The surface this binder covers is formed by a helix, the strands beside it and nearby loops, with a band of hydrophobic side chains bordered by charged and polar ones. It belongs to an Immunity protein 63 domain-containing protein from Mycobacteriaceae.

Target sequence: MKTLLEFIVRYVQVLYLNPAYRFTDSRTRGLADIDASVSISSDQLRWEIANDRGQIGITVAPLRYANDENWFWLSLIRQYLDGGSDTEQGSSLDLAEWLTQNLVRVEALFADEATAPDVCAKLVALRRSNSYKNWGWPKPGPDDIDP

Starting minibinder, 86 residues: MTVDELEEEIDEFDELAESASEEENVARLSSLIDNYKEVMSEMDEEDEDAVSRLLKQIVRLLQAIKDYVPEEQAQEFLERMYKILQ

Computed backbone of the complex, before any changes:
């Protein structure tokens, strides 16, 4: 399986080469690239690209509306914007290619203060509708409130 | 060369790069990539601290290539980094 950094450099150039984005975090656990992640962020969006035992995942969080629920798989964003079922959104490579062509659309989802909270709520509802495993923590959402 | 020494060289590059010429930055980064390769090849993969630190340093080098290497040379530098990760 190709490493996380190779994936970013070869297939997520839309973030890597974009001057609005910077690397903002990196993590690894273990001796192999089993559990590694890199965060690439603008002023508005934090992207996390993670390798979990050869499965590369891409998530995005809007920084102004960050909480336990407002952390979305890119496949969910694609489903929200383009339609289709959750099983038809493609591999991590297909999603990276989609992001290359659609970054501006994704950024626009969260750019307007008047609509961004409603977009987050609709994405949460879509995730729930997909009948995926409940990723909810046992704690209520206020544990992530920072003041 | 040690991980500590590599980190110090990258720190020094970060301090000097904005005031250095394009040619100086490209040459320094090319040398840093070679030094990274040496440290990586001699690394004990069971040393979790060293692995974590080297991941952070390669991310810094990728950021520096983005910031200081002309587009026509950047692909060569990225291919060198890619080969190190193989």
């Amino acid at each position: 399986m190709k490493t996380l950094l190779e994936f970013i450099v070869r297939y997520v150039q839309v973030l890597y080469l974009n001057p609005a984005y910077r690397f903002t975090d990196s993590r690894t656990r273990g001796l192999a690239d089993i559990d590694a992640s890199v965060s690439i962020s603008s002023d508005q969006l934090r992207w996390e690209i993670a390798n979990d035992r050869g499965q590369i995942g891409i998530t995005v969080a809007p920084l102004r509306y960050a909480n336990d629920e407002n952390w979305f798989w890119l496949s969910l964003i694609r489903q929200y914007l383009d339609g289709g079922s959750d099983t038809e959104q493609g591999s991590s490579l297909d999603l990276a290619e989609w992001l290359t062509q659609n970054l501006v659309r994704v950024e626009a989802l969260f750019a307007d203060e008047a609509t961004a909270p409603d977009v987050c709520a609709k994405l949460v509802a879509l995730r729930r509708s997909n009948s995926y495993k409940n990723w909810g923590w046992p704690k209520p959402g206020p544990d992530d409130i920072d003041p | 060369m040690t991980v500590d020494e590599l980190e110090e060289e990258i720190d020094e590059f970060d301090e000097l790069a904005e005031s250095a010429s394009e040619e100086e930055n490209v040459a320094r980064l090319s040398s840093l990539i070679d030094n990274y390769k040496e440290v990586m090849s001699e690394m004990d993969e069971e040393d979790e601290d060293a692995v974590s630190r080297l991941l952070k340093q390669i991310v810094r080098l990728l950021q520096a290539i983005k910031d200081y290497v002309p587009e026509e040379q950047a692909q060569e530098f990225l291919e060198r980094m890619y080969k190190i990760l193989q």

All structures and binding effects here are model predictions, and experiments might show otherwise.

At the start, binder helix 3 lays L55, I58, V59 and L62 across a patch that includes the target's L5, V9, Y16 and F23, while helix 4 adds L78, Y82 and L85. Each step makes one or more changes to the current lead, the best binder so far, and is compared with it.

We begin with L62I. This helix 3 leucine rests against target V9, Y16 and F23, and its backbone hydrogen-bonds to Y16. The change is predicted to hurt binding, so leucine stays. The variant cannot be placed reliably on the target, perhaps because isoleucine branches nearer the backbone and fits this patch less well.

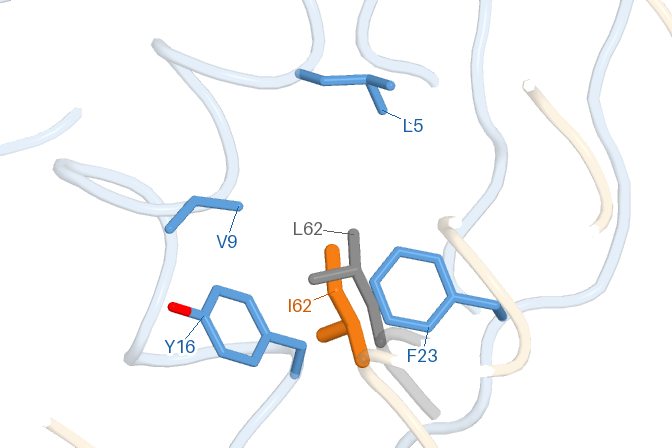
L62I, with the old side chain in gray, the new one in orange, and target L5, V9, Y16 and F23 in blue. Throughout, dashed lines are the polar contacts of just the one model drawn; the text follows the consensus of the predictions, so the two can differ.

Next come E46N, L55R and Q63I. Loop residue E46 touches target L31, L55 meets target L5 and T28, and Q63 lies against target F23, hydrogen-bonding to its backbone. Versus the current lead, the variant is expected to bind worse and is dropped. No dependable arrangement emerges. A charge beside a target leucine or a lost hydrogen bond could each be responsible.

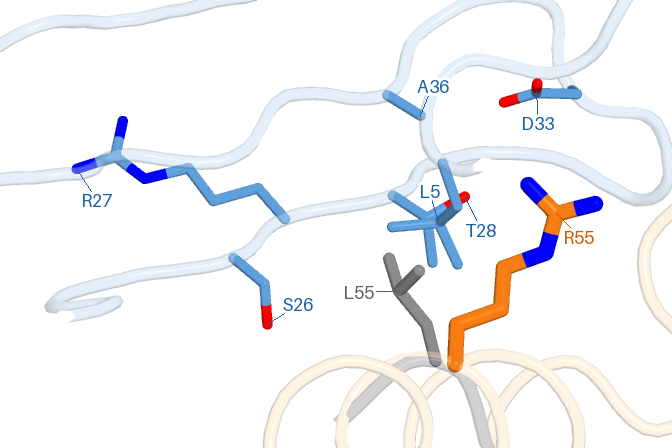
L55R, laid onto the earlier design's pose, with target L5, S26, T28 and their neighbours.

Another step combines E46M, K66F and Y82Q. E46 touches target L31, K66 hydrogen-bonds to the backbone of target Y16, N18 and Y21, and Y82 contacts target E6 and R10. In this variant, predicted recognition is poorer, and the lead stands. Its position on the target is uncertain, and the cost cannot be assigned to any one change.

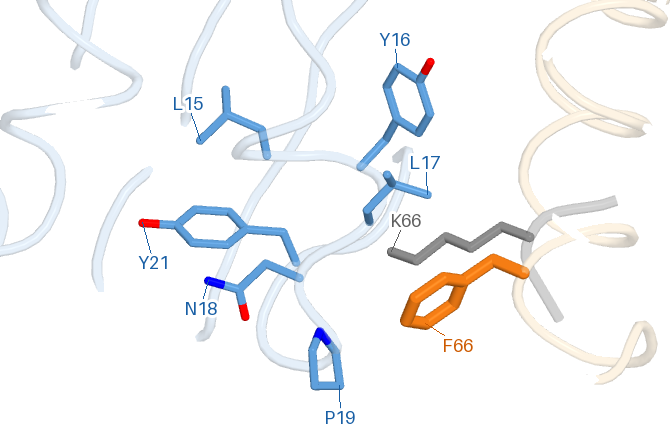
K66F with target Y16, L17, N18 and Y21.

K56D reverses the charge of a helix 3 residue that only grazes target S26. The model says the interface is about as strong as before, so lysine remains. The aspartate hydrogen-bonds to S26 and binder M40 reaches target M1. An exposed hydrogen bond may add little because it replaces bonds to water.

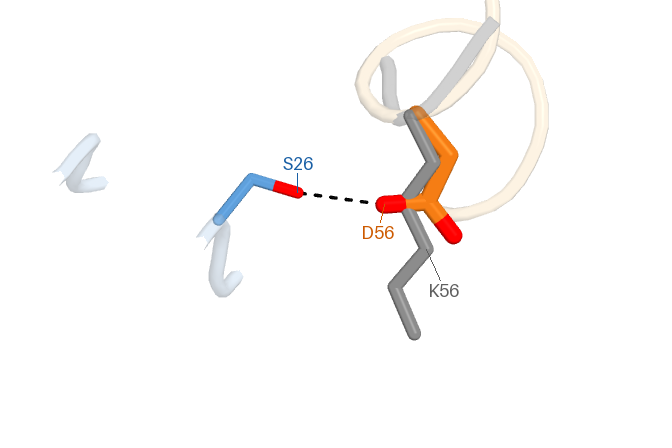
K56D beside target S26.

E71K reverses a charge in helix 4, at a position with no lasting target contact. The variant shows essentially unchanged predicted binding and is not kept. Lysine finds no partner either, which probably explains the indifference.

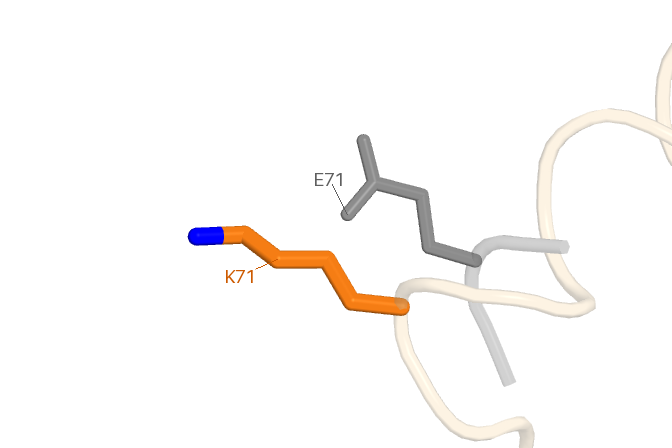
E71K, with no target residue close enough to draw.

Let's talk about M43Y, in a binder loop where methionine has no stable hold on the target. It greatly helps predicted binding and becomes the current lead. The tyrosine settles against target M1, as do binder L54 and I58, while binder M40 meets target K2 and L78 leaves target V9. The broad ring plausibly completes a hydrophobic cluster around the start of the target chain.

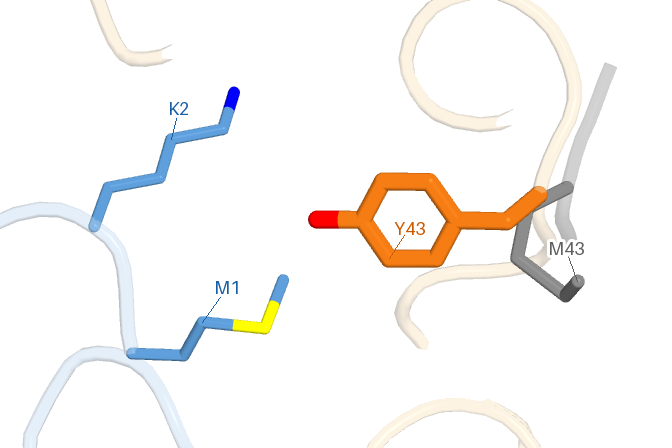
M43Y with target M1 and K2.

D67E lengthens a helix 3 side chain that forms a salt bridge with target R22. Versus the current lead, it is predicted to bind worse, so aspartate stays. The salt bridge survives, and the contacts do not explain the loss.

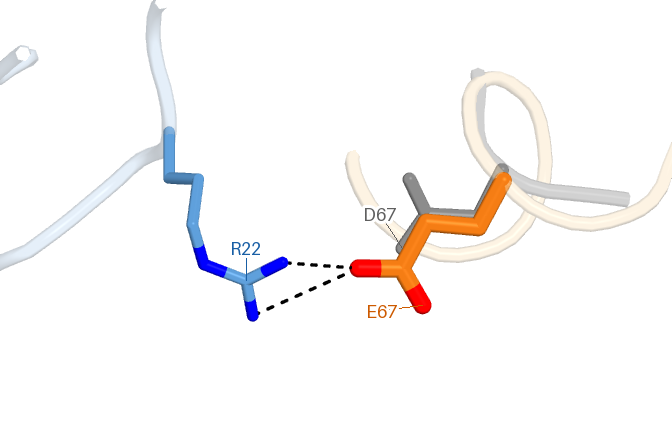
D67E beside target R22.

Now take E48H, S52K and L85E. In helix 3, E48 touches target G30 and S52 brushes target T28, while L85 in helix 4 lies on target K2 and L5. Modelled recognition is poorer, and none is kept. H48 shifts to target L31 and K52 leans on T28, but E85 disengages and binder Y82 loses a hydrogen bond to target R10. These losses may outweigh the gains, though the changes are not tested separately.

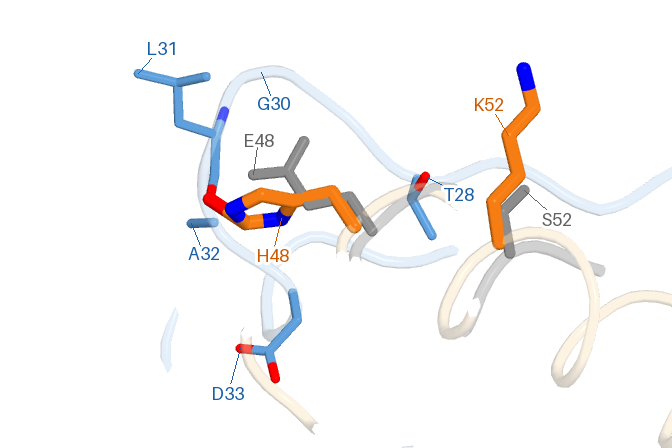
E48H and S52K with target T28, G30, L31, A32 and D33.

L85F puts a ring in place of the leucine touching target K2 and L5. The model says this weakens the interface, so the lead stands. Phenylalanine keeps both contacts, but binder Y43 and I58 lose target M1. The extra bulk may disturb that neighbouring cluster.

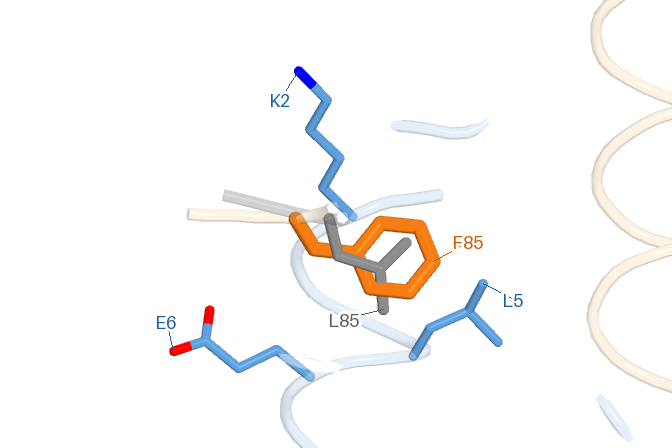
L85F with target K2, L5 and E6.

I65Q replaces a helix 3 isoleucine that just skims target Y16. The variant shows reduced predicted binding and is set aside. Glutamine gains a hydrogen bond to Y16, while binder I58 loses target M1. The new bond may not repay the cost of a polar group in a hydrophobic residue's place.

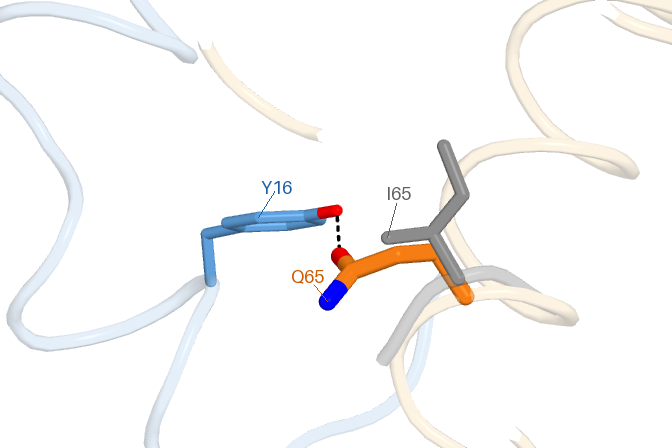
I65Q beside target Y16.

Consider L54K, K66W and Q75Y together. L54 touches target M1, K66 bonds to the target backbone and lies along target Y16 and L17, and Q75 sits loosely by target Q13 and L17. The set badly hurts predicted binding and is discarded. No trustworthy complex results. A charge in the M1 cluster and crowding by the new rings are both possible causes.

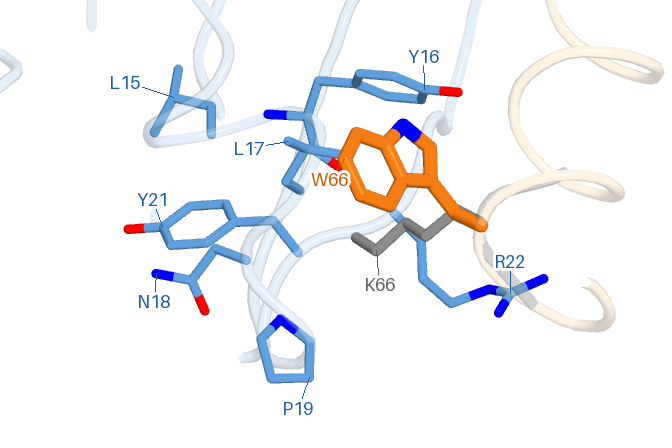
K66W, laid onto the earlier design's pose, with target Y16, L17, N18 and Y21.

K56M removes the charge from the lysine that grazes target S26. Versus the current lead, it is expected to bind far worse, and lysine stays. Methionine makes the same faint contact, so the interface offers no explanation. Since aspartate is tolerated in the starting design, this position may simply prefer a polar side chain.

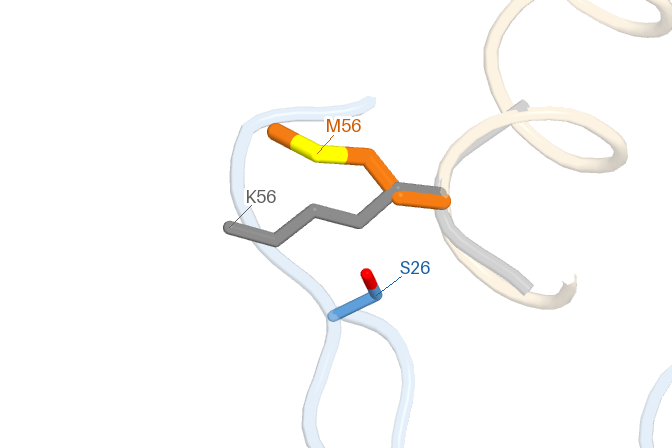
K56M beside target S26.

V51H, Q63Y and D67W all fall in helix 3. V51 touches target A32, Q63 meets target R22 and F23, and D67 pairs with R22. Computed recognition is far poorer, and the lead is unchanged. The model cannot settle on a binding arrangement. Tryptophan cannot keep the salt bridge, and any of the larger side chains might crowd the surface.

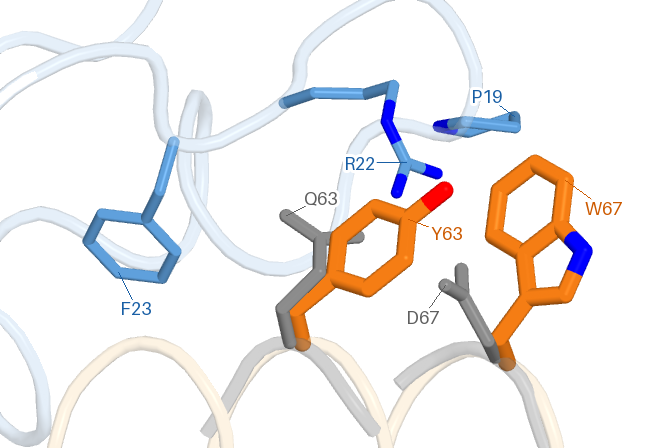
Q63Y and D67W, laid onto the earlier design's pose, with target P19, R22 and F23.

Y43V shrinks the loop residue resting on target M1. The model says this greatly weakens the interface, so tyrosine stays. Valine makes no lasting contact, and binder V51, L54 and L55 lose target A32, M1 and L5, respectively. With methionine also failing to engage, a broad ring seems to matter more here than hydrophobicity alone.

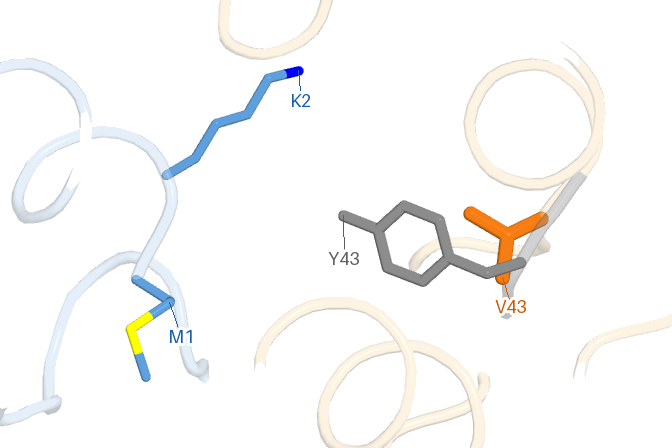
Y43V with target M1 and K2.

The next step joins K56H, Q63E and L85K. K56 grazes target S26, Q63 meets target R22 and F23, and L85 covers target K2 and L5. The variant shows about the same predicted binding and is not adopted. E63 keeps the hydrogen bond to the F23 backbone and adds a salt bridge to R22, H56 stays marginal, and K85 lets go. A gain and a loss may be cancelling.

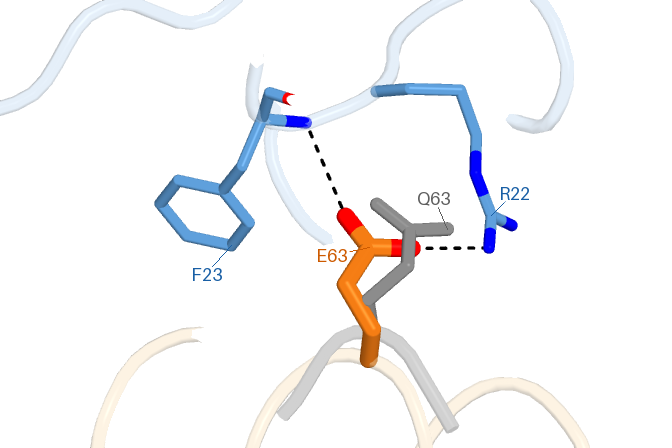
Q63E with target R22 and F23.

Let's turn to L78I, in helix 4, where leucine leans on target Y16. It greatly helps predicted binding and joins M43Y in the current lead. Isoleucine contacts target L17 instead, binder Y82 gains target V9, and binder L62 gives up its contacts with Y16. The different branching may seat helix 4 better along the target helix.

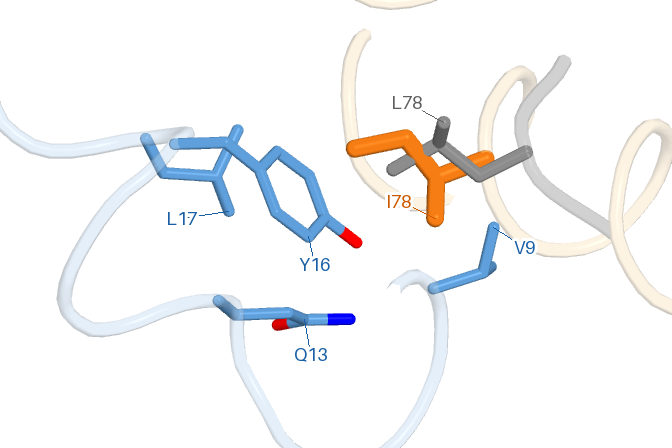
L78I with target V9, Q13, Y16 and L17.

L85Y enlarges a leucine that now touches target L5 and E6. Versus the current lead, it is predicted to bind far worse and is dropped. Tyrosine only brushes target K2, and binder V51, S52 and L55 lose target M1, T28 and L5, respectively. As with phenylalanine, a ring seems too bulky here.

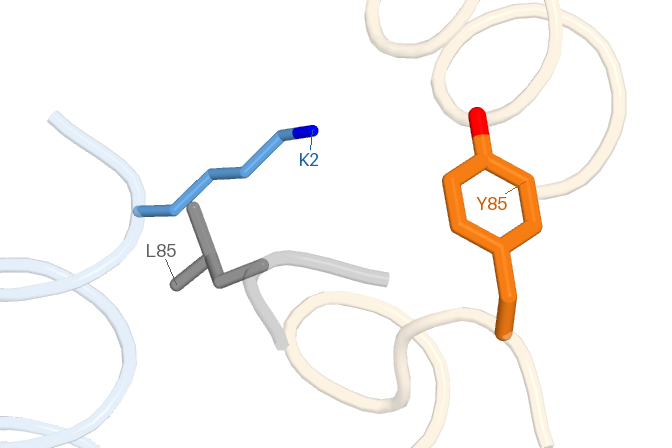
L85Y beside target K2, with the old binder laid onto the new pose.

Q63N shortens the side chain that lies against target R22 and F23 and bonds to the F23 backbone. Modelled recognition is poorer, so glutamine stays. Asparagine keeps those contacts, but others rearrange: binder L62 regains target Y16, for instance, while V59 loses target V38 and Q75 its hydrogen bond to target Q13. The shorter reach may pull the binder out of position.

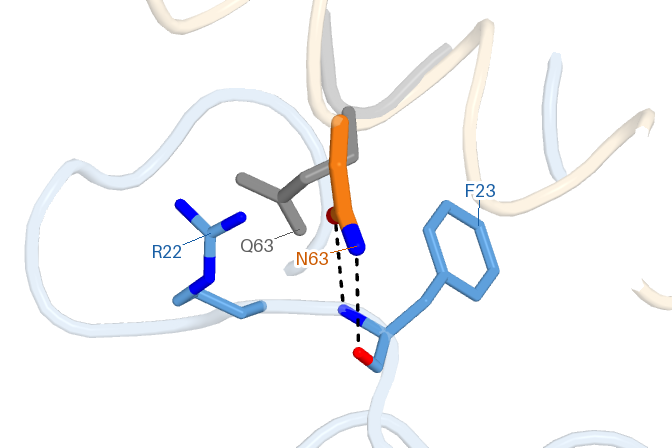
Q63N with target R22 and F23.

Now combine K66A, A74I and I78L. K66 bonds to the target backbone and lies along target Y16 and L17, A74 in helix 4 has no regular partner, and I78 touches target L17. The model says the set strengthens the interface, making it the current lead. A66 keeps only glancing contacts, I74 takes up L17, and the restored L78 spans target Q13, Y16 and L17. Fuller hydrophobic cover of L17 may outweigh the lost hydrogen bonds, but no single change can take the credit.

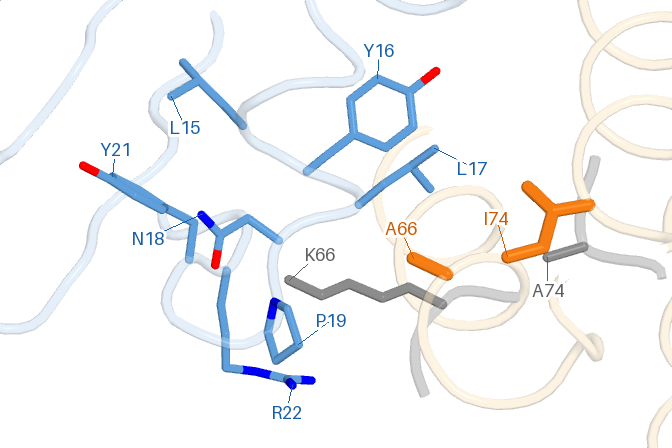
K66A and A74I with target Y16, L17, N18 and Y21.

This lead is the best design overall, with a confidently modelled interface and far better predicted binding than the start. It carries M43Y, K66A and A74I, with position 78 back at leucine.

Final sequence: MTVDELEEEIDEFDELAESASEEENVARLSSLIDNYKEVMSEYDEEDEDAVSRLLKQIVRLLQAIADYVPEEQIQEFLERMYKILQ

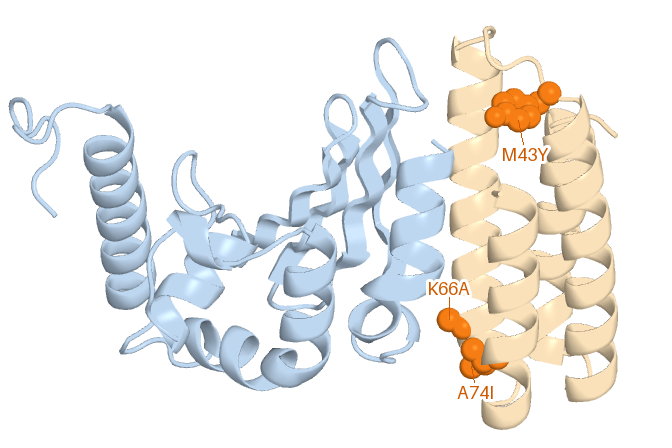
The final complex, with the target in pale blue, the binder in pale orange and side chains that differ from the start as orange spheres.

The predictions favor a binder that covers the target's hydrophobic band from end to end. At one end, an aromatic residue at binder position 43 joins M40, V51, L54 and L55 around target M1. In the middle, aliphatic L55, I58, V59 and L62 cover target L5, V9 and F23, with leucine preferred to isoleucine at 62. At the other end, target L17 appears to reward hydrophobic contact, from I78 or, better, from I74 and L78 combined with a small residue at 66.

Along the rim, the favored design pairs binder E45, D67 and E79 with target K2, R22 and R10, respectively. Binder Q63 hydrogen-bonds to the target F23 backbone, Q75 to target Q13 and Y82 to target R10. Length matters here, with glutamine preferred to asparagine at 63 and aspartate to glutamate at 67. The predictions argue against valine at 43, methionine at 56, glutamine at 65 and aromatic rings at 85, and against assuming that an added hydrogen bond makes a better interface.